# Nanobody design against a Synergistales NAD-binding domain protein

The target was a 3-hydroxyisobutyrate dehydrogenase-like NAD-binding domain-containing protein from Synergistales, possibly a single domain of it. The site was mostly helical, taking in target Lys15 to Phe22, Phe47 to Asn52 and Asn58 to Lys69, with loop residues from Asp71 to Ser76. The binder was a 116-residue nanobody that met this surface with its three CDRs and part of its framework.

Target sequence: MFFIGEEVGMGQSMKAVNQLLFGVQMVAMAEAVVFAEKSGIPPNRVFEVISNCAGCSNVFMSRMPSVIKRDFSTRSTLDIQVKDMNICLQAGEKNQAPLFLTSVAKEIFKLARKDIDPREDSSAVVKFYENLAGVDPEKL

Starting nanobody: EVQLVESGGGQVETGGSLRLSCQASGSLSSFDALAWFRQRPGKEREFVATILVPTGIETYGSSVKGRFTISRDNAKSTVYLQMNSLKPEDTAVYYCYANDDFRASWGQGTQVTVSS

Modelled complex:
Amino acid sequence: MFFIGEEVGMGQSMKAVNQLLFGVQMVAMAEAVVFAEKSGIPPNRVFEVISNCAGCSNVFMSRMPSVIKRDFSTRSTLDIQVKDMNICLQAGEKNQAPLFLTSVAKEIFKLARKDIDPREDSSAVVKFYENLAGVDPEKL
Amino acid sequence: EVQLVESGGGQVETGGSLRLSCQASGSLSSFDALAWFRQRPGKEREFVATILVPTGIETYGSSVKGRFTISRDNAKSTVYLQMNSLKPEDTAVYYCYANDDFRASWGQGTQVTVSS
Repeated sequence: MFFIGEEVGMGQSMKAVNQLLFGVQMVAMAEAVVFAEKSGIPPNRVFEVISNCAGCSNVFMSRMPSVIKRDFSTRSTLDIQVKDMNICLQAGEKNQAPLFLTSVAKEIFKLARKDIDPREDSSAVVKFYENLAGVDPEKL
Repeated sequence: EVQLVESGGGQVETGGSLRLSCQASGSLSSFDALAWFRQRPGKEREFVATILVPTGIETYGSSVKGRFTISRDNAKSTVYLQMNSLKPEDTAVYYCYANDDFRASWGQGTQVTVSS
């Protein structure tokens, strides 16, 4: 047995499920924000409306204000997201669980950290999407 | 498990003020976001205000901006919503909300009634 700690309120496997959702939802949030920006909708408007919709999540609530303010001081880094996605993918391979979205999220975080300081908050992944789409958030 | 308990609701006339409080059973510093939502009669729940714990970034719903202020007192583990220039359309049940990377917590709600 290789478990060398106890995680109060959550088992090792359940923590991995949470981290999978966290990473995938972070990428989904970034993609959705840039989709809205391409339509002329600023991030603060996205936040106000979607915070009351089924598309809202704890990730959305806790990270969209950072996107709005462009303040990516770290709480959970881009590097941590790459590591967490790898942990999930390794477990999925061992257990033969299909992890399509997790695979995509990992590759997006890897690409993002090439051009964005990997010690910034993982919500900085929105900058990767903005660069790809040619969006200047200051012109909204 | 962190519990959130709202207080300070009640009846007030148009133009009046109220301050809502939300007592957390644990330290506020363990959260990422603290927020207030409300549900007006016959309406879906709506966002009112949020403050990010690590950065102090505040965000307000357009219908309350300039009239409501979110704040906190870390020593008392309490989140506040100062509501000024109240209107009848502010009548709602107000809910305290807090989250971190692992969990979200909601309070039970406190009724605010603004009479014309």

None of these binders was made or assayed, so every structure and binding effect is a prediction. Residues are numbered sequentially along each chain, without an antibody scheme. Replacements were always in the binder, and each variant was compared with the parent sequence, the best design up to that point.

1. Leu52 to Arg and Ile57 to Leu in CDR2, with Arg103 to Leu in CDR3, weakened the modelled interaction. Leu52 had rested on target Ser62 and Pro65, and Ile57 on target Pro65, Lys69 and Asp71, while Arg103 only grazed target Asn58. The variant could not be placed reliably. Arginine may have been too long and polar for the proline surface, but its effect was not isolated.

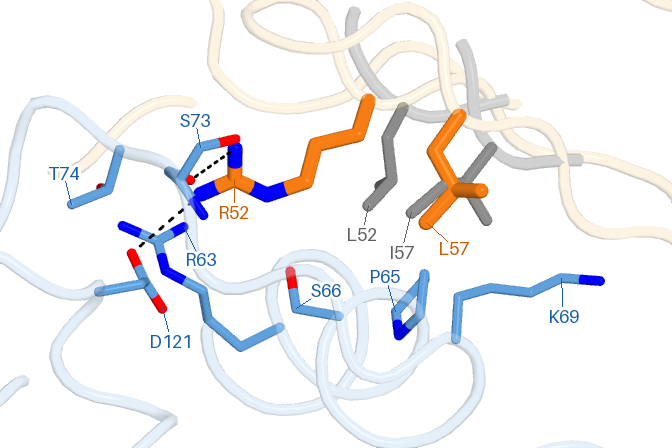
Leu52 to Arg and Ile57 to Leu near target Pro65, Ser66 and Lys69, with old side chains in gray, new ones in orange and target residues in blue. In every panel, a dashed line is a polar contact in that particular model; the description keeps to bonds found in a majority of the models.

2. Thr55 to Asn in CDR2 and Asp100 to Asn in CDR3 came out far ahead in the prediction. Thr55 had hardly reached the target, whereas Asn55 hydrogen-bonded to target Ser66 and Asp71 and lay against the aspartate, which Ile57 no longer touched. Position 100 had no stable contact either way. The new bonds, typical of an amide, offered a likely explanation, though removing Asp100's charge could also have helped. Both replacements entered the parent sequence.

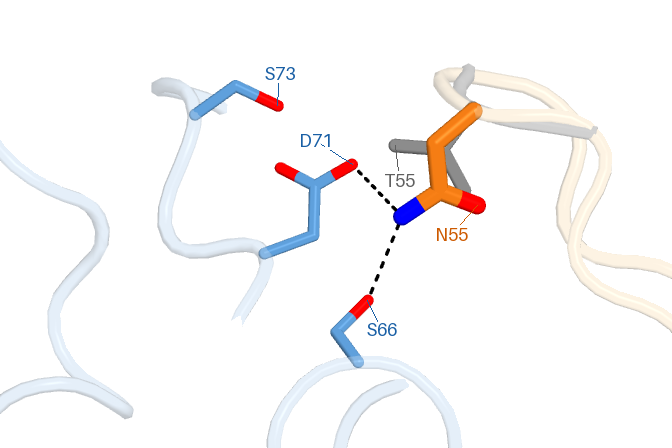
Thr55 to Asn with target Ser66, Asp71 and Ser73.

3. Combining Ile57 to Thr with two CDR3 replacements, Asn99 to Ser and Asp101 to Tyr, underperformed badly in silico. Besides Ile57's packing, this put at risk Asn99's hydrogen bond to the backbone of target Asn58 and Asp101's contacts with target Asn18, Phe22 and Arg63. Tyrosine could not replace the salt bridge to Arg63, but with no dependable binding pose the causes could not be separated.

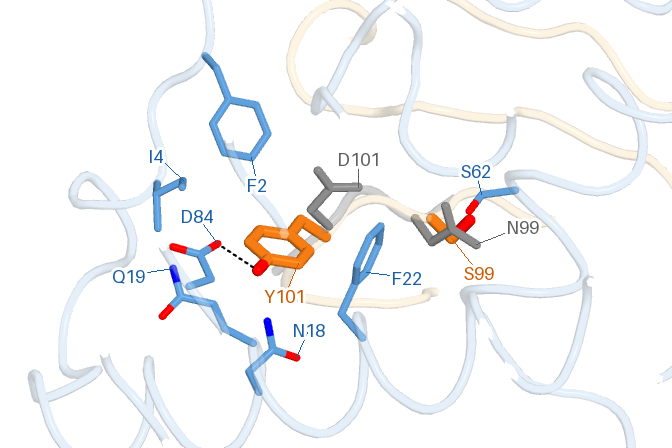
Asp101 to Tyr and Asn99 to Ser among target Asn18, Gln19, Phe22 and Ser62.

4. Asp101 to Glu alone made the modelled interaction weaker. Glu101 kept the backbone hydrogen bond to target Asn18 and the packing on target Phe22, but lost the salt bridge to target Arg63. CDR2 also shifted, with Asn55 trading target Ser66 for Ser73. The extra methylene probably put the carboxylate out of position, despite the unchanged charge.

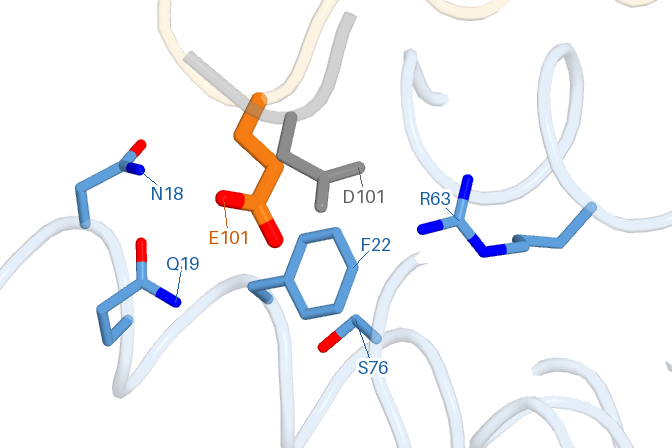
Asp101 to Glu beside target Asn18, Phe22 and Arg63.

5. With Ala33 to Ile in CDR1, Ile57 to Val and Phe102 to Tyr in CDR3, the variant fell far behind in the prediction. Ala33 had sat against target Ser62, and Phe102 had only brushed target Lys15, Asn18 and Gln19. No trustworthy pose emerged. Crowding by the branched isoleucine at position 33 was one possible cause.

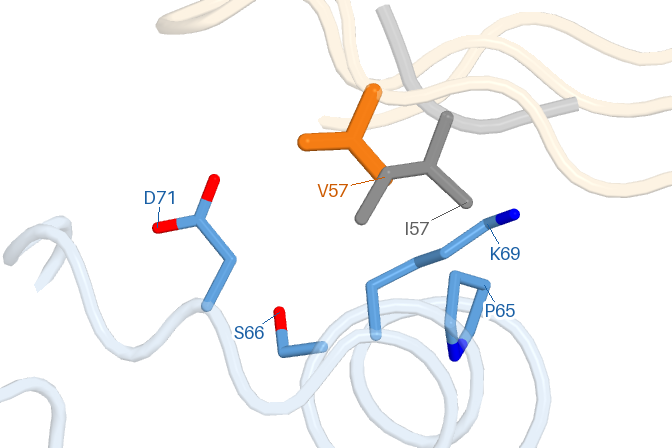
Ile57 to Val near target Pro65, Ser66, Lys69 and Asp71.

6. Thr50 to Phe and Ile57 to Tyr, both in CDR2, left the modelled interaction much weaker. Thr50 had lain against target Phe47, and Ile57 against target Pro65 and Lys69. The new arrangement was uncertain, but two aromatic rings may have overfilled an area that smaller side chains already covered.

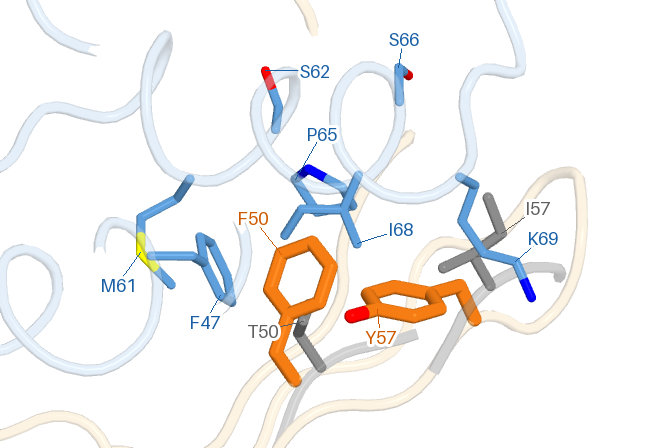
Ile57 to Tyr and Thr50 to Phe facing target Phe47, Met61, Pro65 and Lys69.

7. Asn55 to Asp together with Phe102 to Ile underperformed by a wide margin in silico. Asp55 still lay against target Asp71, but the hydrogen bonds to it and to target Ser66 were gone, and two negative charges now sat close together. Ile102, like the phenylalanine, made only glancing contact. Repulsion at position 55 was the likelier cause, although it was not tested separately.

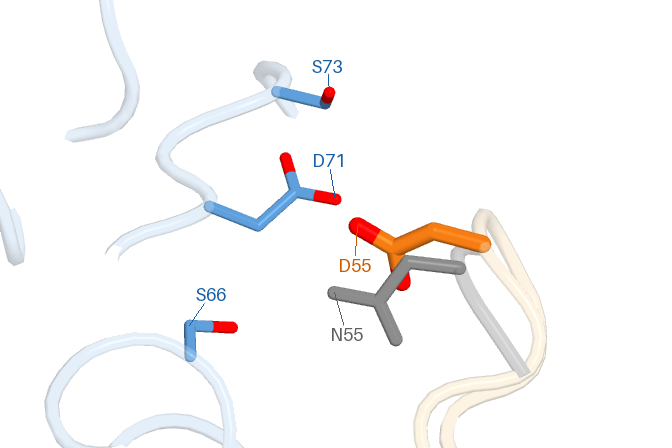
Asn55 to Asp with target Ser66, Asp71 and Ser73.

8. A single CDR3 replacement, Tyr97 to Asn, put the variant far behind in the prediction. Tyr97 had hydrogen-bonded to target Asn58, and without it the binder had no convincing pose. Asparagine can also form hydrogen bonds, so the missing feature was probably the reach or bulk of the tyrosine.

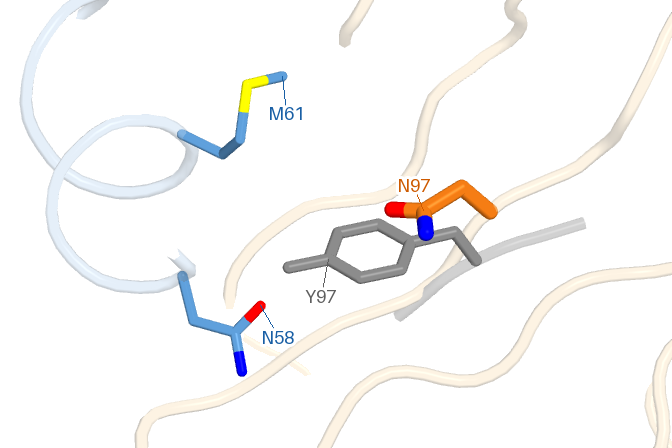
Tyr97 to Asn near target Asn58 and Met61.

9. The modelled interaction weakened when Asn99 to Ser was tried by itself. Asn99 had packed against target Asn58 and hydrogen-bonded to its backbone, while Ser99 scarcely touched it. Binder Leu52 also lost contact with target Ser66. Serine was apparently too short to stand in for the amide.

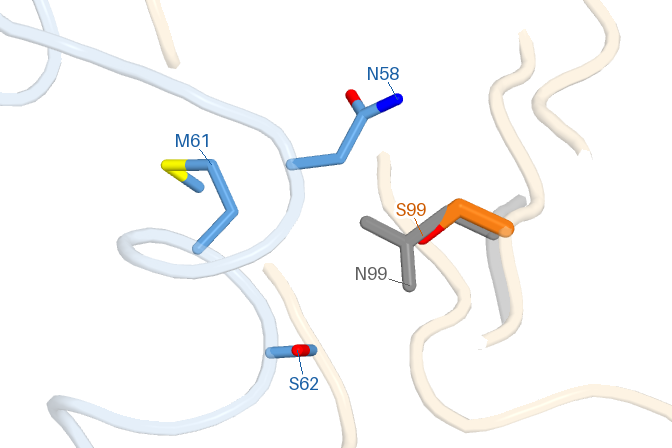
Asn99 to Ser beside target Asn58, Met61 and Ser62.

10. Thr59 to Val in CDR2 outperformed the parent sequence in silico. Threonine had touched target Phe47, and valine reached target Pro65 and Ile68 as well. Swapping a hydroxyl for a methyl plausibly suited this nonpolar patch without adding bulk. The backbone hydrogen bond to target Asn52 passed from binder Phe47 to binder Arg45, and CDR2 lost its contacts with target Ser66. Val59 was carried forward.

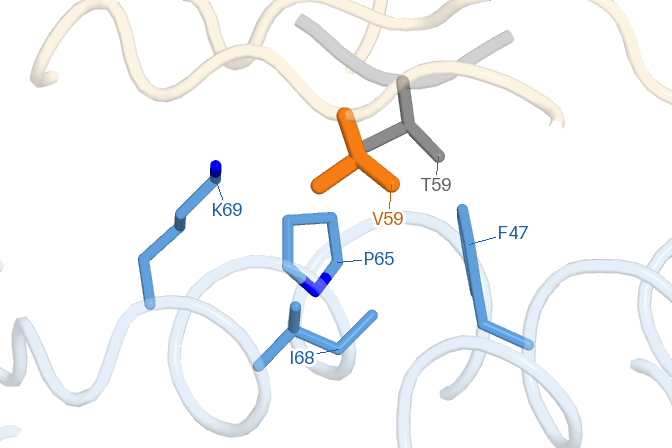
Thr59 to Val against target Phe47, Pro65, Ile68 and Lys69.

11. Tyr97 to Met, Phe102 to Leu and Arg103 to Met made the modelled interaction far weaker. Met97 still packed on target Met61, and position 103 stayed at the fringe of target Asn58. Phe102 had by now settled on target Asn18, but Leu102 lay on target Phe2 instead. These modest changes did not explain so large a drop, though it was consistent with a need for tyrosine at 97.

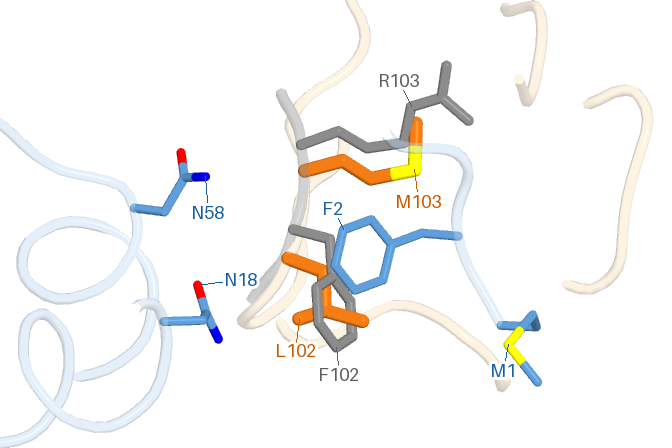
Phe102 to Leu and Arg103 to Met near target Phe2, Asn18 and Asn58.

12. Pro54 to Phe in CDR2, paired with Phe102 to Trp, came out ahead in the prediction. Pro54 had touched target Arg75, whereas Phe54 lay on target Ser73 and Thr74. Trp102 kept the packing on target Asn18. Larger rings may have covered more surface at these two edges of the site, but neither could be credited alone. Both joined the parent sequence.

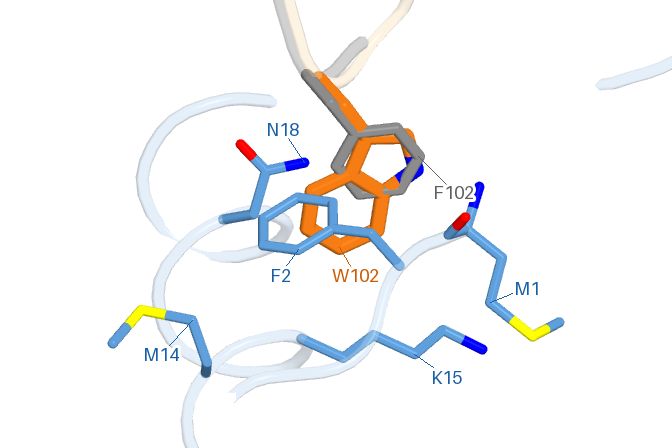
Phe102 to Trp with target Phe2, Met14, Lys15 and Asn18.

13. Phe54 to Tyr with Trp102 to Asn came out behind in the prediction. Tyr54 stayed on target Ser73 and exchanged target Thr74 for Arg75. Asn102 barely reached target Asn18, and binder Asn100 lost a backbone hydrogen bond to target Asn58. Losing the large ring may have loosened CDR3, although the added hydroxyl at 54 could also have mattered.

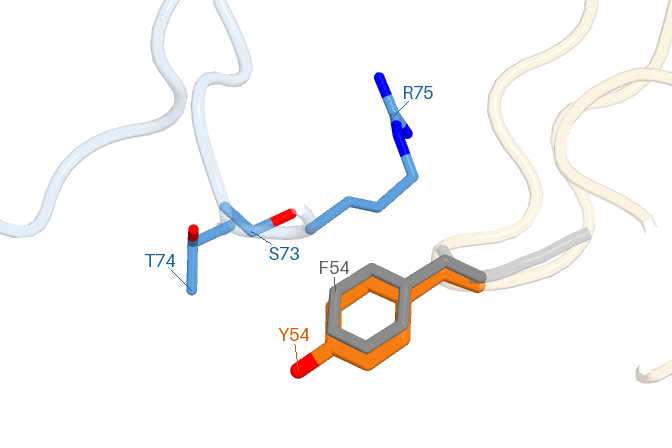
Phe54 to Tyr along target Ser73, Thr74 and Arg75.

14. Asp32 to Val in CDR1 left the modelled interaction about the same. Asp32, which had paired with target Arg63 at the start, formed a salt bridge with target Arg75 in the parent sequence. Val32 packed on target Ser62 instead, and binder Asn99 lost its hold on target Asn58. The new packing may have offset these losses. Asp32 was retained.

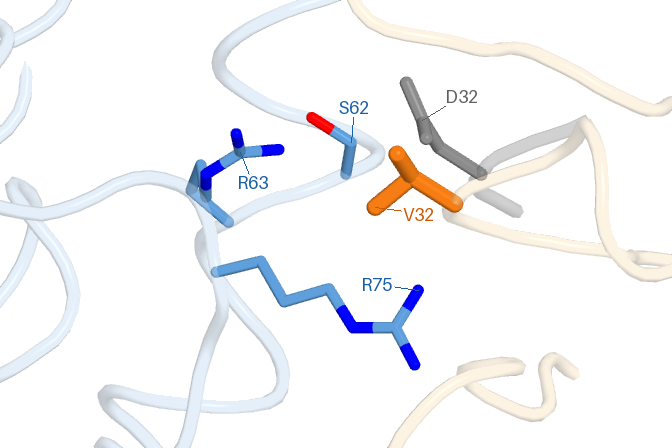
Asp32 to Val near target Ser62, Arg63 and Arg75.

15. Arg103 to Val performed on a par with the parent sequence in silico. Arginine had only skimmed target Asn58, while Val103 hydrogen-bonded to it through the backbone. Such a bond needs no particular side chain, and the position seemed tolerant. The replacement was not adopted.

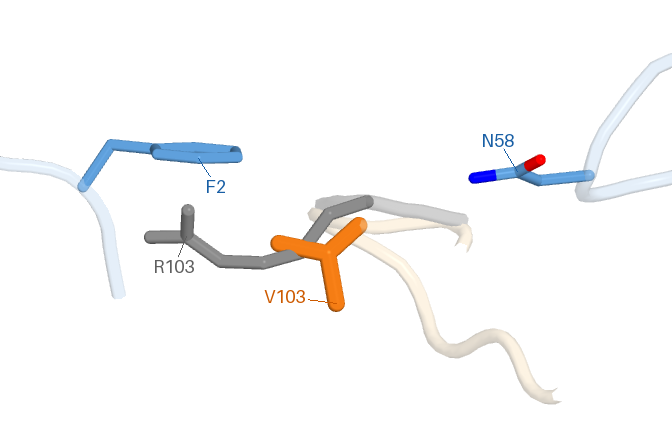
Arg103 to Val with target Phe2 and Asn58.

16. The modelled interaction grew stronger with Ser29 to Leu in CDR1 plus Asp101 to Glu and Ala104 to Asn in CDR3. Position 29 had no lasting target contact before or after. Glu101 again kept target Asn18 and Phe22 while losing the salt bridge to Arg63. Asn104 hydrogen-bonded to target Asn58, which alanine had hardly touched. Since Glu101 alone had underperformed earlier, this bond was the most plausible source of the gain, though it was not isolated. All three replacements were kept.

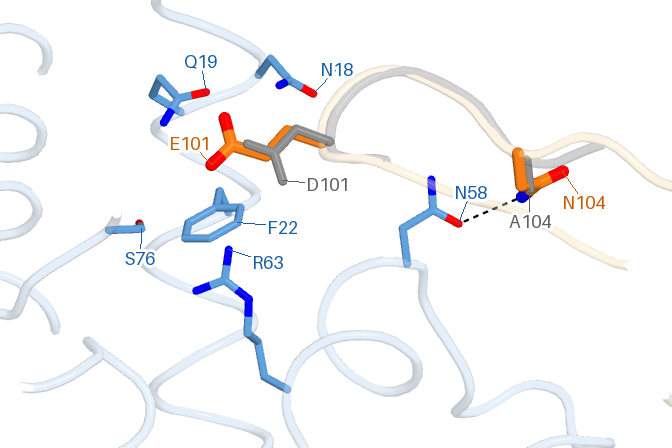
Asp101 to Glu and Ala104 to Asn among target Asn18, Phe22, Asn58 and Arg63.

17. Ile57 to Val with Asn104 to Val underperformed in silico. Val57 preserved the packing on target Pro65, Lys69 and Asp71, but Val104 could not make the side-chain hydrogen bond to target Asn58. Other CDR2 and framework contacts were reshuffled. The result supported a role for the amide at 104, without excluding a cost from shortening Ile57.

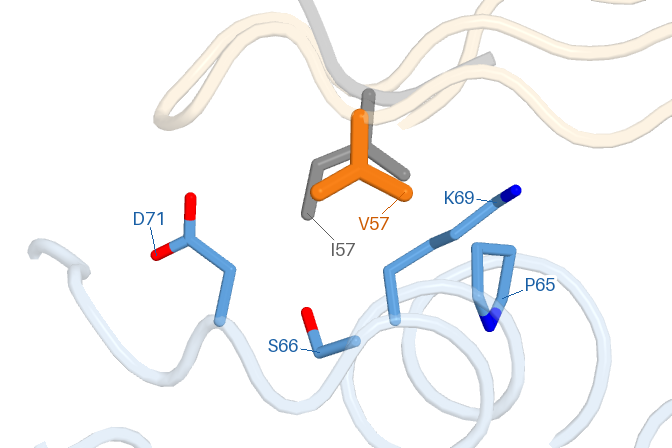
Ile57 to Val against target Pro65, Lys69 and Asp71.

Variant 16 was the best design overall, with a confidently modelled interface and a predicted interaction far stronger than at the start. It carried Leu29, Phe54, Asn55, Val59, Asn100, Glu101, Trp102 and Asn104.

Final nanobody: EVQLVESGGGQVETGGSLRLSCQASGSLLSFDALAWFRQRPGKEREFVATILVFNGIEVYGSSVKGRFTISRDNAKSTVYLQMNSLKPEDTAVYYCYANNEWRNSWGQGTQVTVSS

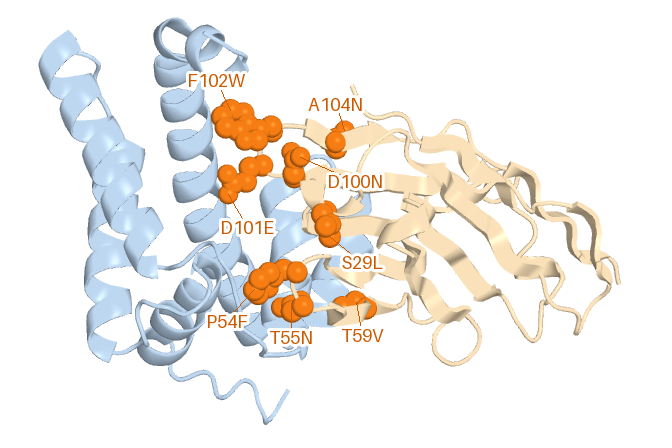
The final complex, with the target in pale blue, the binder in pale orange and side chains that differ from the start as orange spheres.

The predictions favored a binder that surrounded target Asn58 with CDR3 hydrogen bonds, from Asn99, Asn104 and the backbone at 100 and 103, and that kept Tyr97 against target Met61. They also favored compact nonpolar side chains over target Phe47, Pro65 and Ile68, most clearly Val59, alongside Leu52 and Ile57. A neutral amide at 55 suited the loop around target Asp71 and Ser73, and Phe54 and Trp102 did well as a pair at the edges. Framework Phe37, Arg45, Phe47 and Ser62 of the binder also contributed contacts but were never varied.

The predictions disfavored shortening Tyr97 or Asn99. Evidence from combined replacements also argued against a negative charge at 55, added bulk at 33, 50, 52 or 57, and non-aromatic residues at 102. At 101, Asp was favored in the only direct comparison, even though the final design carried Glu. Positions 32 and 103 accepted valine with little predicted change.